Scientist: A lone tyrosine sits near one end of this mostly helical site on GrpE from Bacillaceae, our minibinder's target.

The target sequence is: MDENKQQTEEVEQEEVVENPEQEVVEEEAAEMDEVAKLQQEKDETYQRLLRLQADYDNFRRRTQKDRENDRKYKSQSLIEELLPALDNFERALQVEAQDEKYAEGMNMVYKQLKSALEKEGLEEIPAVGEEFDPHMHQAVMQVEDENYESNVVVEELQKGYKLNDRVIRPSMVKVNQ

The starting binder is: QDKIKKRKRILYKLFNAVKRLQKVLDEMDDDDDDDDDDAFDEKDEILKEIIQLLKEMADLDDDEEFAELFKAAL

In silico complex, binder last:
């Protein structure tokens, strides 16, 4: 390389070739300008890549969260239609006594269906012994029972249900005065 | 007699439908993003089948006493 002493001495020895040294210096400066330009373009492209990857990660996370929330409630209308059928099935379990094997089969299917629906996020609303809550219970009767505190549910007339965090049917209850 | 056989057949169909529902729900919990809409559609079709089978069972749980009690409750 044209070191200051060796470069200076090489330049001094190249004094007699003044034009060739100027041409070499100008070509090297032009090449360095193109390298710097390409490095800047590379850096800018890399920064755009990093931004795009961050945007994609944010979009993917948000999209997955939105899809999970949509799935929690997409079947709500069908589950609401199922609730009266569950009520009727439960009533049949209470009065059916003619064939013990059939009754056992019904109870087994009922338990399995309830277990599957619980996996879907269906839960019974606690009622008897709980404090009355107008968001979860619908009082259809009031009673006076000294064995219970005031404003406590004493009887469940119809089971209420919630799907995940949403009450889809309140319990119908008797409430103590 | 024929009602008894039909009741048992409906109960068997219910048992199988509930098992299929549980399997689909287990697959959805495994969180494979590729075919979630297909699994969700299958869940809904199974739920419709269960609802229909429960309605059919309610219609067939008519021995003479049970049928009148059940219809009066509707």
């Amino acid at each position: 390389m044209d070191e200051n002493k060796q470069q200076t001495e090489e330049v001094e020895q190249e004094e007699v070739v003044e034009n060739p040294e100027q041409e070499v210096v100008e070509e090297e400066a032009a090449e360095m300008d193109e390298v710097a330009k390409l490095q800047q373009e590379k850096d800018e492209t890399y920064q755009r890549l990093l931004r795009l990857q961050a945007d994609y990660d944010n979009f993917r996370r948000r999209t997955q969260k939105d899809r999970e929330n949509d799935r929690k409630y997409k079947s709500q209308s069908l589950i609401e239609e199922l609730l009266p059928a569950l009520d009727n099935f439960e009533r049949a379990l209470q009065v059916e006594a003619q064939d013990e094997k059939y009754a056992e089969g019904m109870n087994m299917v009922y338990k399995q269906l309830k277990s599957a629906l619980e996996k879907e996020g269906l839960e019974e609303i606690p009622a008897v012994g709980e404090e009355f809550d107008p968001h979860m219970h619908q009082a259809v009767m009031q009673v006076e029972d000294e064995n219970y505190e005031s404003n406590v549910v004493v009887e469940e007339l119809q089971k209420g249900y919630k799907l995940n965090d949403r009450v889809i049917r309140p319990s119908m209850v008797k409430v103590n005065q | 007699q024929d009602k008894i056989k039909k009741r048992k057949r409906i109960l068997y169909k219910l048992f199988n439908a509930v098992k299929r529902l549980q399997k689909v729900l287990d697959e959805m919990d495994d969180d494979d993003d590729d075919d979630d809409d297909d699994a969700f559609d299958e869940k809904d079709e199974i739920l419709k089948e269960i609802i229909q089978l429960l309605k059919e069972m309610a219609d067939l749980d008519d021995d003479e006493e049970f049928a009148e009690l059940f219809k009066a409750a509707l």

How do they fit together?

Colleague: Every structure and binding effect here is inferred by computation, not observed. The binder's first helix runs from that tyrosine, the target's Tyr102, past Val109 to Lys119. Its second runs from the target's Arg71 past Leu78 to Phe89. Mutations are always in the binder, and residues we name from 71 upward are the target's, except the binder's Leu74.

Scientist: Assuming Val18Gln+Leu25Asp+Asp44Gln+Ile50Leu were built, would it be predicted to bind better than the start?

Colleague: Probably not; it would fall far short. Originally Val18 and Ile50 rest on Leu113, Leu25 covers Ala116, and Asp44 hydrogen-bonds to Ser75. The variant has no reliable placement, so I can only infer that polar groups at 18 and 25 may suit those nonpolar partners poorly.

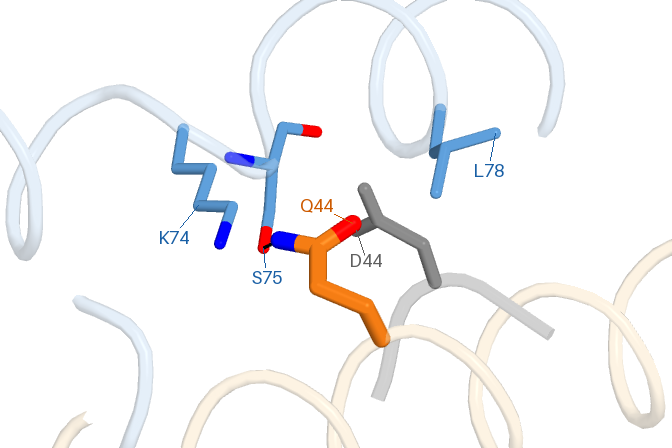
Asp44Gln, with the old side chain gray, the new one orange, and target residues Lys74, Ser75 and Leu78 blue. In every panel, a dashed line is a polar contact in that particular model; the text goes by what most predictions agree on, which may be fewer bonds.

Scientist: Tell me what Arg7Glu+Leu11Phe+Leu74Phe does to affinity.

Colleague: It lowers predicted affinity sharply. Arg7 and Leu11 both lie against Tyr102, whereas Glu7 only grazes it and Phe11 loses both it and Met106. The binder shifts, its new Phe74 reaching Ala85 while Met57 leaves Phe89. A ring may be too bulky at 11.

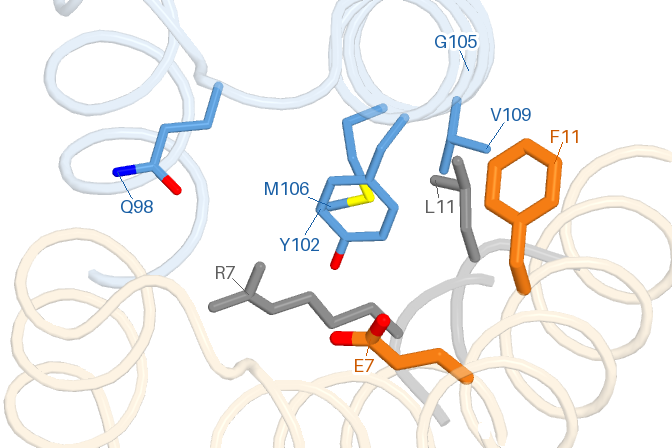
Leu11Phe+Arg7Glu near target residues Tyr102, Gly105, Met106 and Val109.

Scientist: Does Arg7Met+Lys43Ile+Asp44Gln show enhanced affinity over the baseline?

Colleague: No, computed affinity is greatly diminished. Lys43 normally pairs with Glu120 and, like Asp44, hydrogen-bonds to Ser75. Isoleucine can do neither, which may matter, but the modelled arrangement is too uncertain to reveal new contacts.

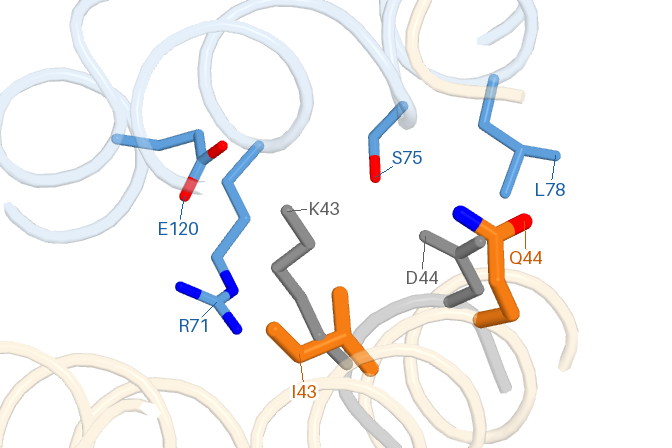
Lys43Ile+Asp44Gln laid onto the earlier pose, with target residues Ser75, Leu78 and Glu120.

Scientist: Would you expect Ile4Arg+Gln22Asn+Met57Phe to destabilise the complex?

Colleague: No, it is likely stabilised, and this becomes the baseline. Met57 touches Phe89, while Phe57 also reaches Met106, plausibly filling that hydrophobic patch better. Where Gln22 merely brushes Lys119, Asn22 hydrogen-bonds to it and rests on Ala116. Position 4 has no lasting contact either way. The credit belongs to the set.

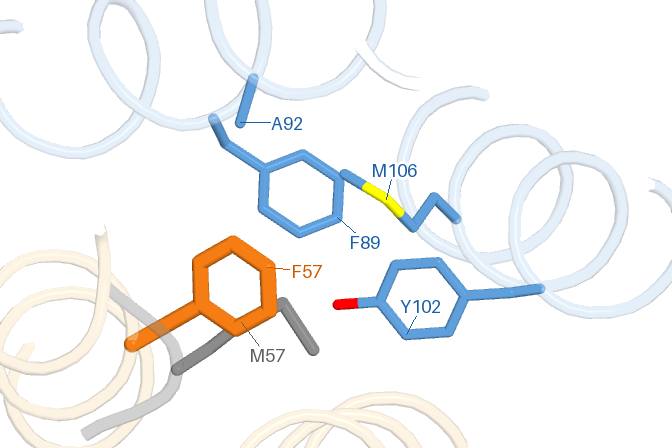
Met57Phe among target residues Phe89, Ala92, Tyr102 and Met106.

Scientist: If Arg4Lys+Asp32Tyr+Leu47Glu+Phe70Val were built, would it beat that baseline?

Colleague: Probably not; they'd be about even, so the baseline stays. Glu47 keeps leucine's contact with Leu78, perhaps through its carbon stem, despite approaching the like-charged Glu120. The other positions hardly engage the target before or after.

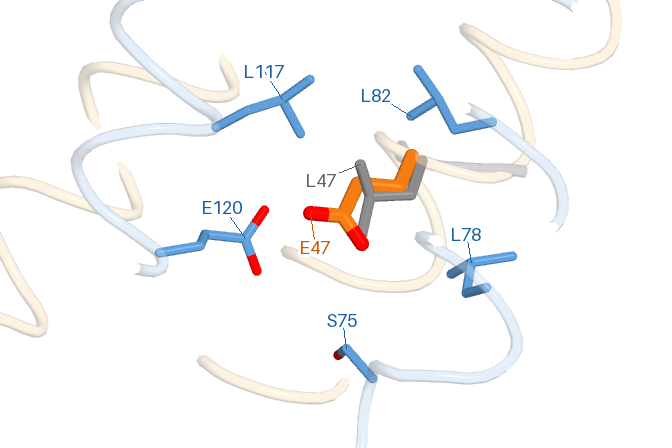
Leu47Glu beside target residues Leu78, Leu82, Leu117 and Glu120.

Scientist: What does Leu11Phe+Asp26Leu+Leu54Tyr do to affinity?

Colleague: It lowers it, by prediction. Phe11 lacks leucine's contacts with Phe89 and Tyr102, and Leu26 gives up a salt bridge to Lys119. Tyr54 stays on Ala85 and Phe89 and adds a hydrogen bond to Asn88. The binder shifts, as in the earlier step with Phe11, again suggesting a poor fit for that ring.

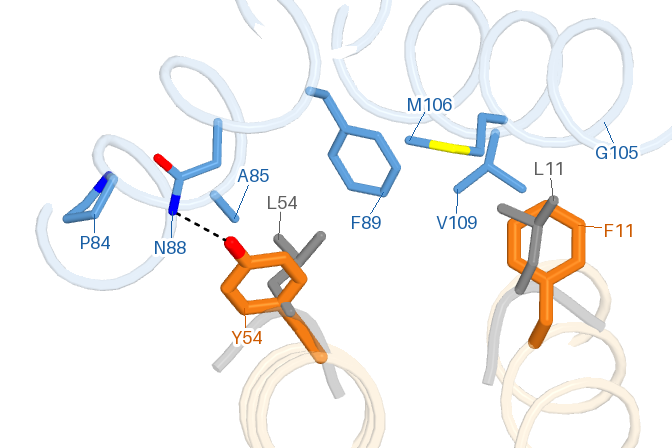
Leu11Phe+Leu54Tyr with target residues Ala85, Asn88, Phe89, Met106 and Val109.

Scientist: Does Val18Ala+Asp26Trp+Asp63Pro+Phe66Leu enhance affinity?

Colleague: No, modelled affinity is diminished. Ala18 still meets Gln112 and Leu113, but offers less nonpolar surface than valine. Trp26 only skims Lys119, and Asn22 loses its hydrogen bond there. Positions 63 and 66 stay off the target, though proline could disturb the second helix.

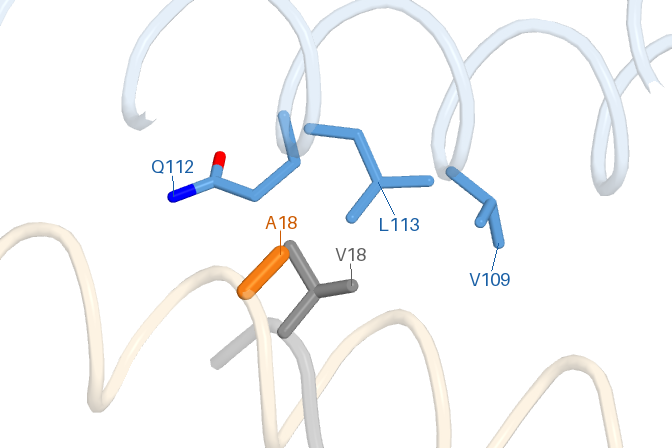
Val18Ala facing target residues Val109, Gln112 and Leu113.

Scientist: Would you expect Asp26Leu+Phe40Trp+Leu47Met+Phe66Leu to destabilise the complex?

Colleague: No, stability likely stays about the same, and the baseline stands. Trp40 lies on Arg71 and Lys74 as phenylalanine does, and Met47 keeps Leu78. The Asp26 salt bridge goes while Asp34 gains one with Arg71, so the former seems dispensable or replaceable.

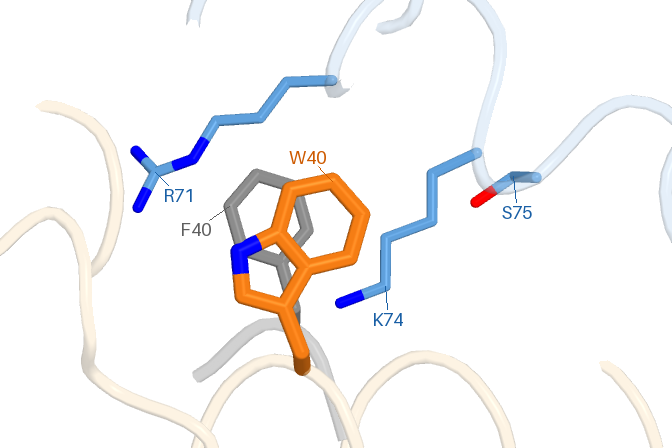
Phe40Trp beside target residues Arg71, Lys74 and Ser75.

Scientist: Assuming Arg7His+Asn22Leu+Ala58Gly were built, would it outdo the baseline?

Colleague: Probably not; it would fall short. His7 gains a hydrogen bond to Tyr102, but Leu22, though nestled against Gln112, Ala116 and Lys119, cannot keep asparagine's hydrogen bond. Gly58 loses a faint touch on Asn88. The lost polar bond or glycine's tendency to loosen helices could be responsible.

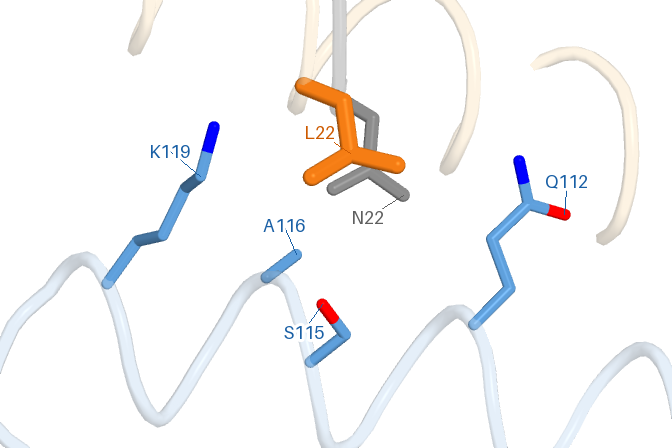
Asn22Leu among target residues Gln112, Ser115, Ala116 and Lys119.

Scientist: Tell me what Phe57Leu+Ala58Leu+Asp61Ile does to affinity.

Colleague: It is predicted to lower it. Phe57 sits against Phe89 and Met106, whereas Leu57 scarcely reaches Phe89 or Tyr102, and Leu11 also loses Phe89. Leu58 gains packing against Asn88 and Ile61 against Met106, apparently too little to replace the ring.

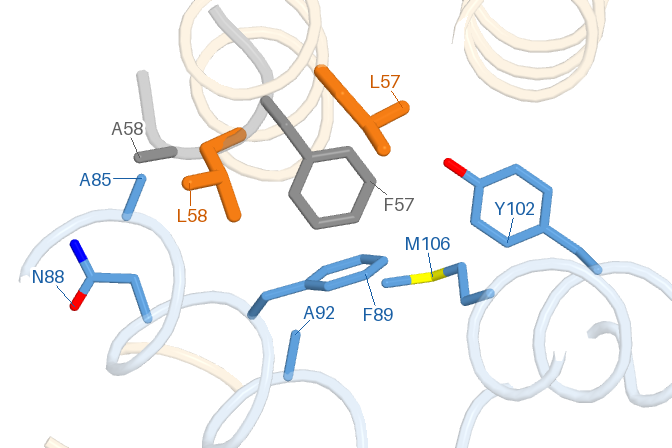
Phe57Leu+Ala58Leu near target residues Asn88, Phe89, Tyr102 and Met106.

Scientist: Does Arg4His+Leu25Trp+Lys48Trp show enhanced affinity?

Colleague: No, expected affinity is diminished. His4 picks up Tyr102, but Trp25 loses leucine's contact with Ala116, and position 48 moves from Leu78 to Glu81. Both tryptophans end up against only charged residues, plausibly a poor trade for nonpolar packing.

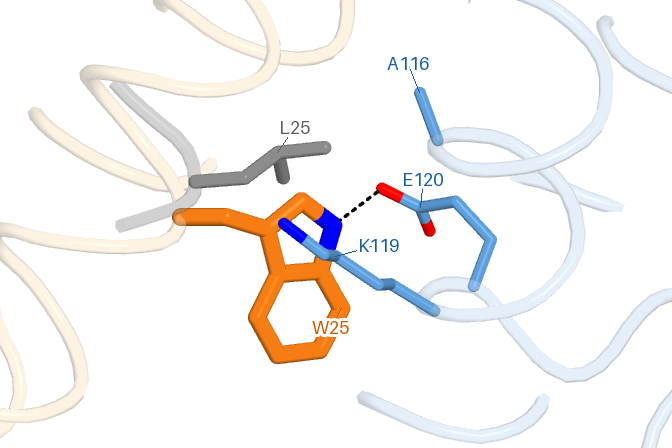
Leu25Trp with target residues Ala116, Lys119 and Glu120.

Scientist: Would Arg4Gln+Ile50Arg+Lys55Ala destabilise the complex?

Colleague: Yes, likely severely. In the baseline, Ile50 lies against Leu113 and Lys55 pairs with Glu81. No trustworthy pose emerges for the variant, but putting a charge against leucine while removing a salt bridge is a reasonable explanation.

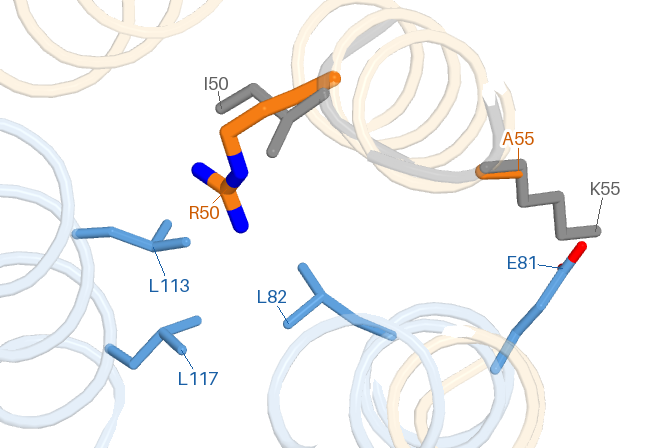
Ile50Arg+Lys55Ala laid onto the earlier pose, with target residues Glu81, Leu82, Leu113 and Leu117.

Scientist: If Phe15Tyr+Val18Ile+Asn22Thr+Phe66Glu were built, would it be expected to bind better?

Colleague: Probably not; it would roughly tie, leaving the baseline in place. Tyr15 keeps Met108 and Gln112 but loses Val109, and Ile18 preserves valine's contacts, both conservative swaps. Thr22 loses the hydrogen bond to Lys119, so that bond alone seems not to be decisive.

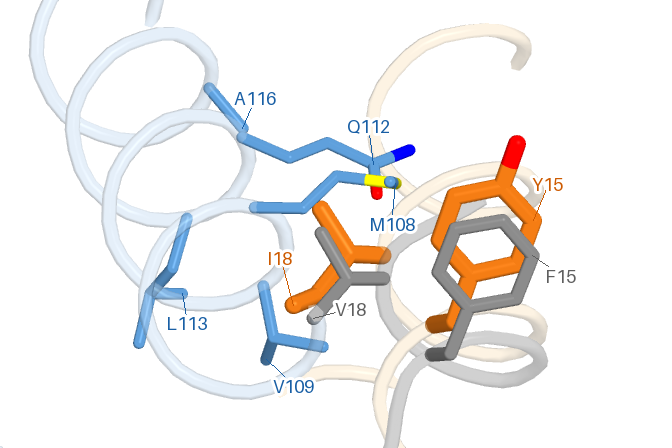
Phe15Tyr+Val18Ile facing target residues Met108, Val109, Gln112 and Leu113.

Scientist: What does Arg7Gln+Asn22His+Phe40Leu+Asp61Gln do to affinity?

Colleague: It raises predicted affinity, and all four mutations join the baseline. His22 keeps asparagine's contacts, adds Ser115, and hydrogen-bonds to Gln112's side chain and backbone. Its ring can both donate and accept hydrogen bonds, which may suit this polar patch. Gln7 and Gln61 firm up glancing contacts with Tyr102 and Ala92 respectively, and Leu40 retains Arg71 and Lys74. Arg4 now pairs with Asp99, and Asp41 with Lys74. No single mutation is isolated as the cause.

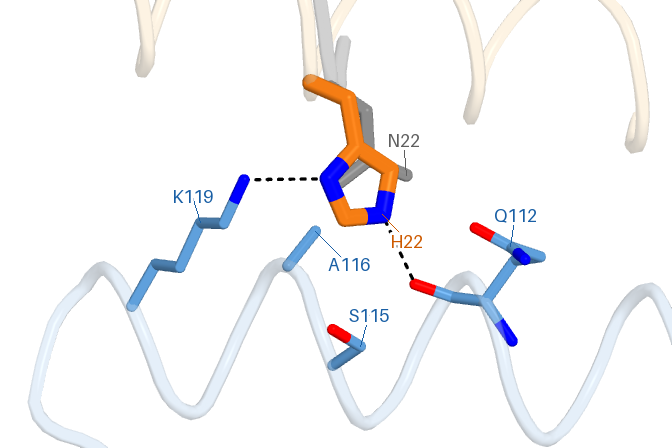
Asn22His among target residues Gln112, Ser115, Ala116 and Lys119.

Scientist: Does Val18Ile+Asp44Leu+Phe66Ala enhance affinity over this baseline?

Colleague: No, computed affinity is comparable, so it isn't kept. Asp44 bonds to Lys74 and Ser75, while Leu44 simply leans on both and keeps Leu78, so packing may substitute for polar bonds here. Ile18 again matches valine, and position 66 stays clear of the target.

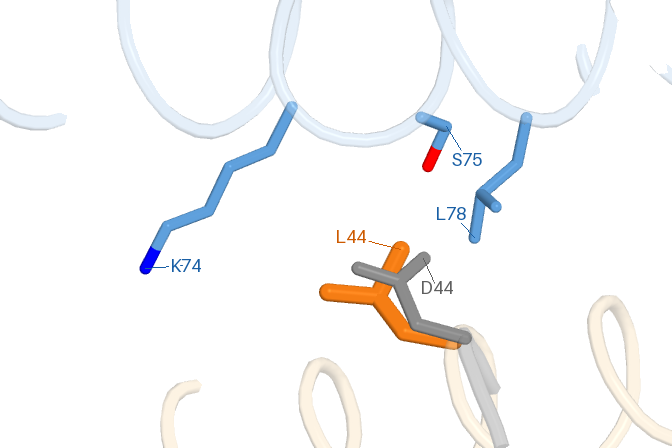
Asp44Leu beside target residues Lys74, Ser75 and Leu78.

Scientist: Would you expect Phe15Val+Leu40Phe+Ile51Val+Ala58Gly to destabilise the complex?

Colleague: Yes, likely by a large margin. Val15 still meets Met108 and Val109 with a much smaller side chain, Val51 loses Leu78, and Phe40 loses Arg71. The His22–Lys119 and Asp44–Lys74 links also disappear. Thinner packing on both helices, perhaps worsened by a flexible Gly58, could explain it.

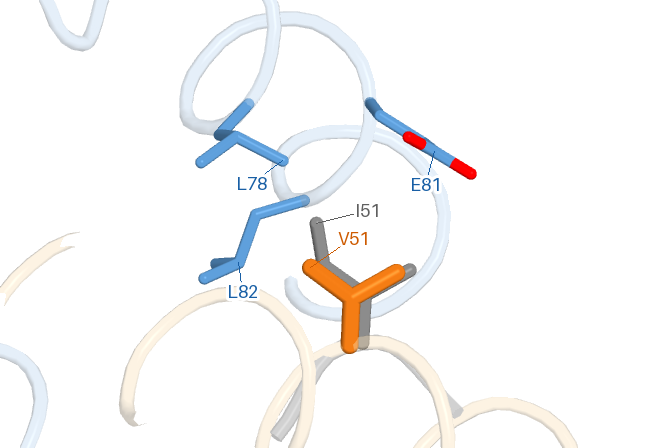
Ile51Val near target residues Leu78, Glu81 and Leu82.

Scientist: Which design comes out best overall?

Colleague: The start plus Ile4Arg+Arg7Gln+Gln22His+Phe40Leu+Met57Phe+Asp61Gln. It is predicted to bind better than the original, with a confidently modelled interface.

Its sequence is: QDKRKKQKRILYKLFNAVKRLHKVLDEMDDDDDDDDDDALDEKDEILKEIIQLLKEFADLQDDEEFAELFKAAL

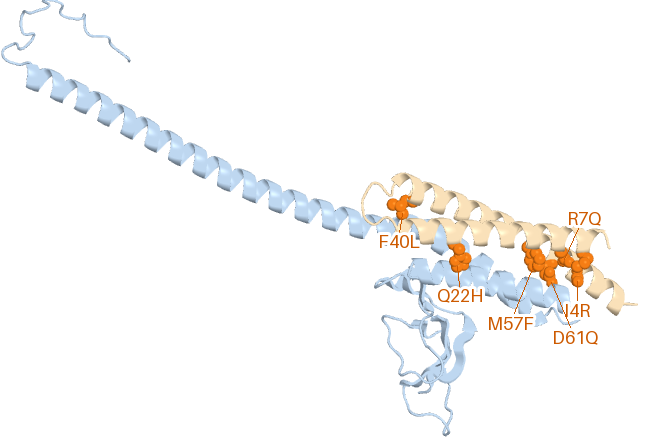
The final complex, with the target pale blue, the binder pale orange, and side chains that differ from the start as orange spheres.

Scientist: So what does this target want from a binder?

Colleague: Since the mutations come in groups, each preference is an inference. The predictions favor a closely fitted hydrophobic core: leucine at binder position 11 and phenylalanine at 57 against Phe89 and Met106, an aromatic at 15 over Met108, valine or isoleucine at 18, leucine at 25, and isoleucines at 50 and 51 against the target's leucines.

Around that core, they favor histidine at 22 between Gln112 and Lys119, glutamines at 7 and 61, and complementary charges, with Arg4 near Asp99, Lys43 near Glu120 and Lys55 near Glu81. Positions 40, 47 and 66 look tolerant. They disfavor bulky rings at 11 or 25, smaller core side chains, a charge at 50, and glycine or proline in the second helix.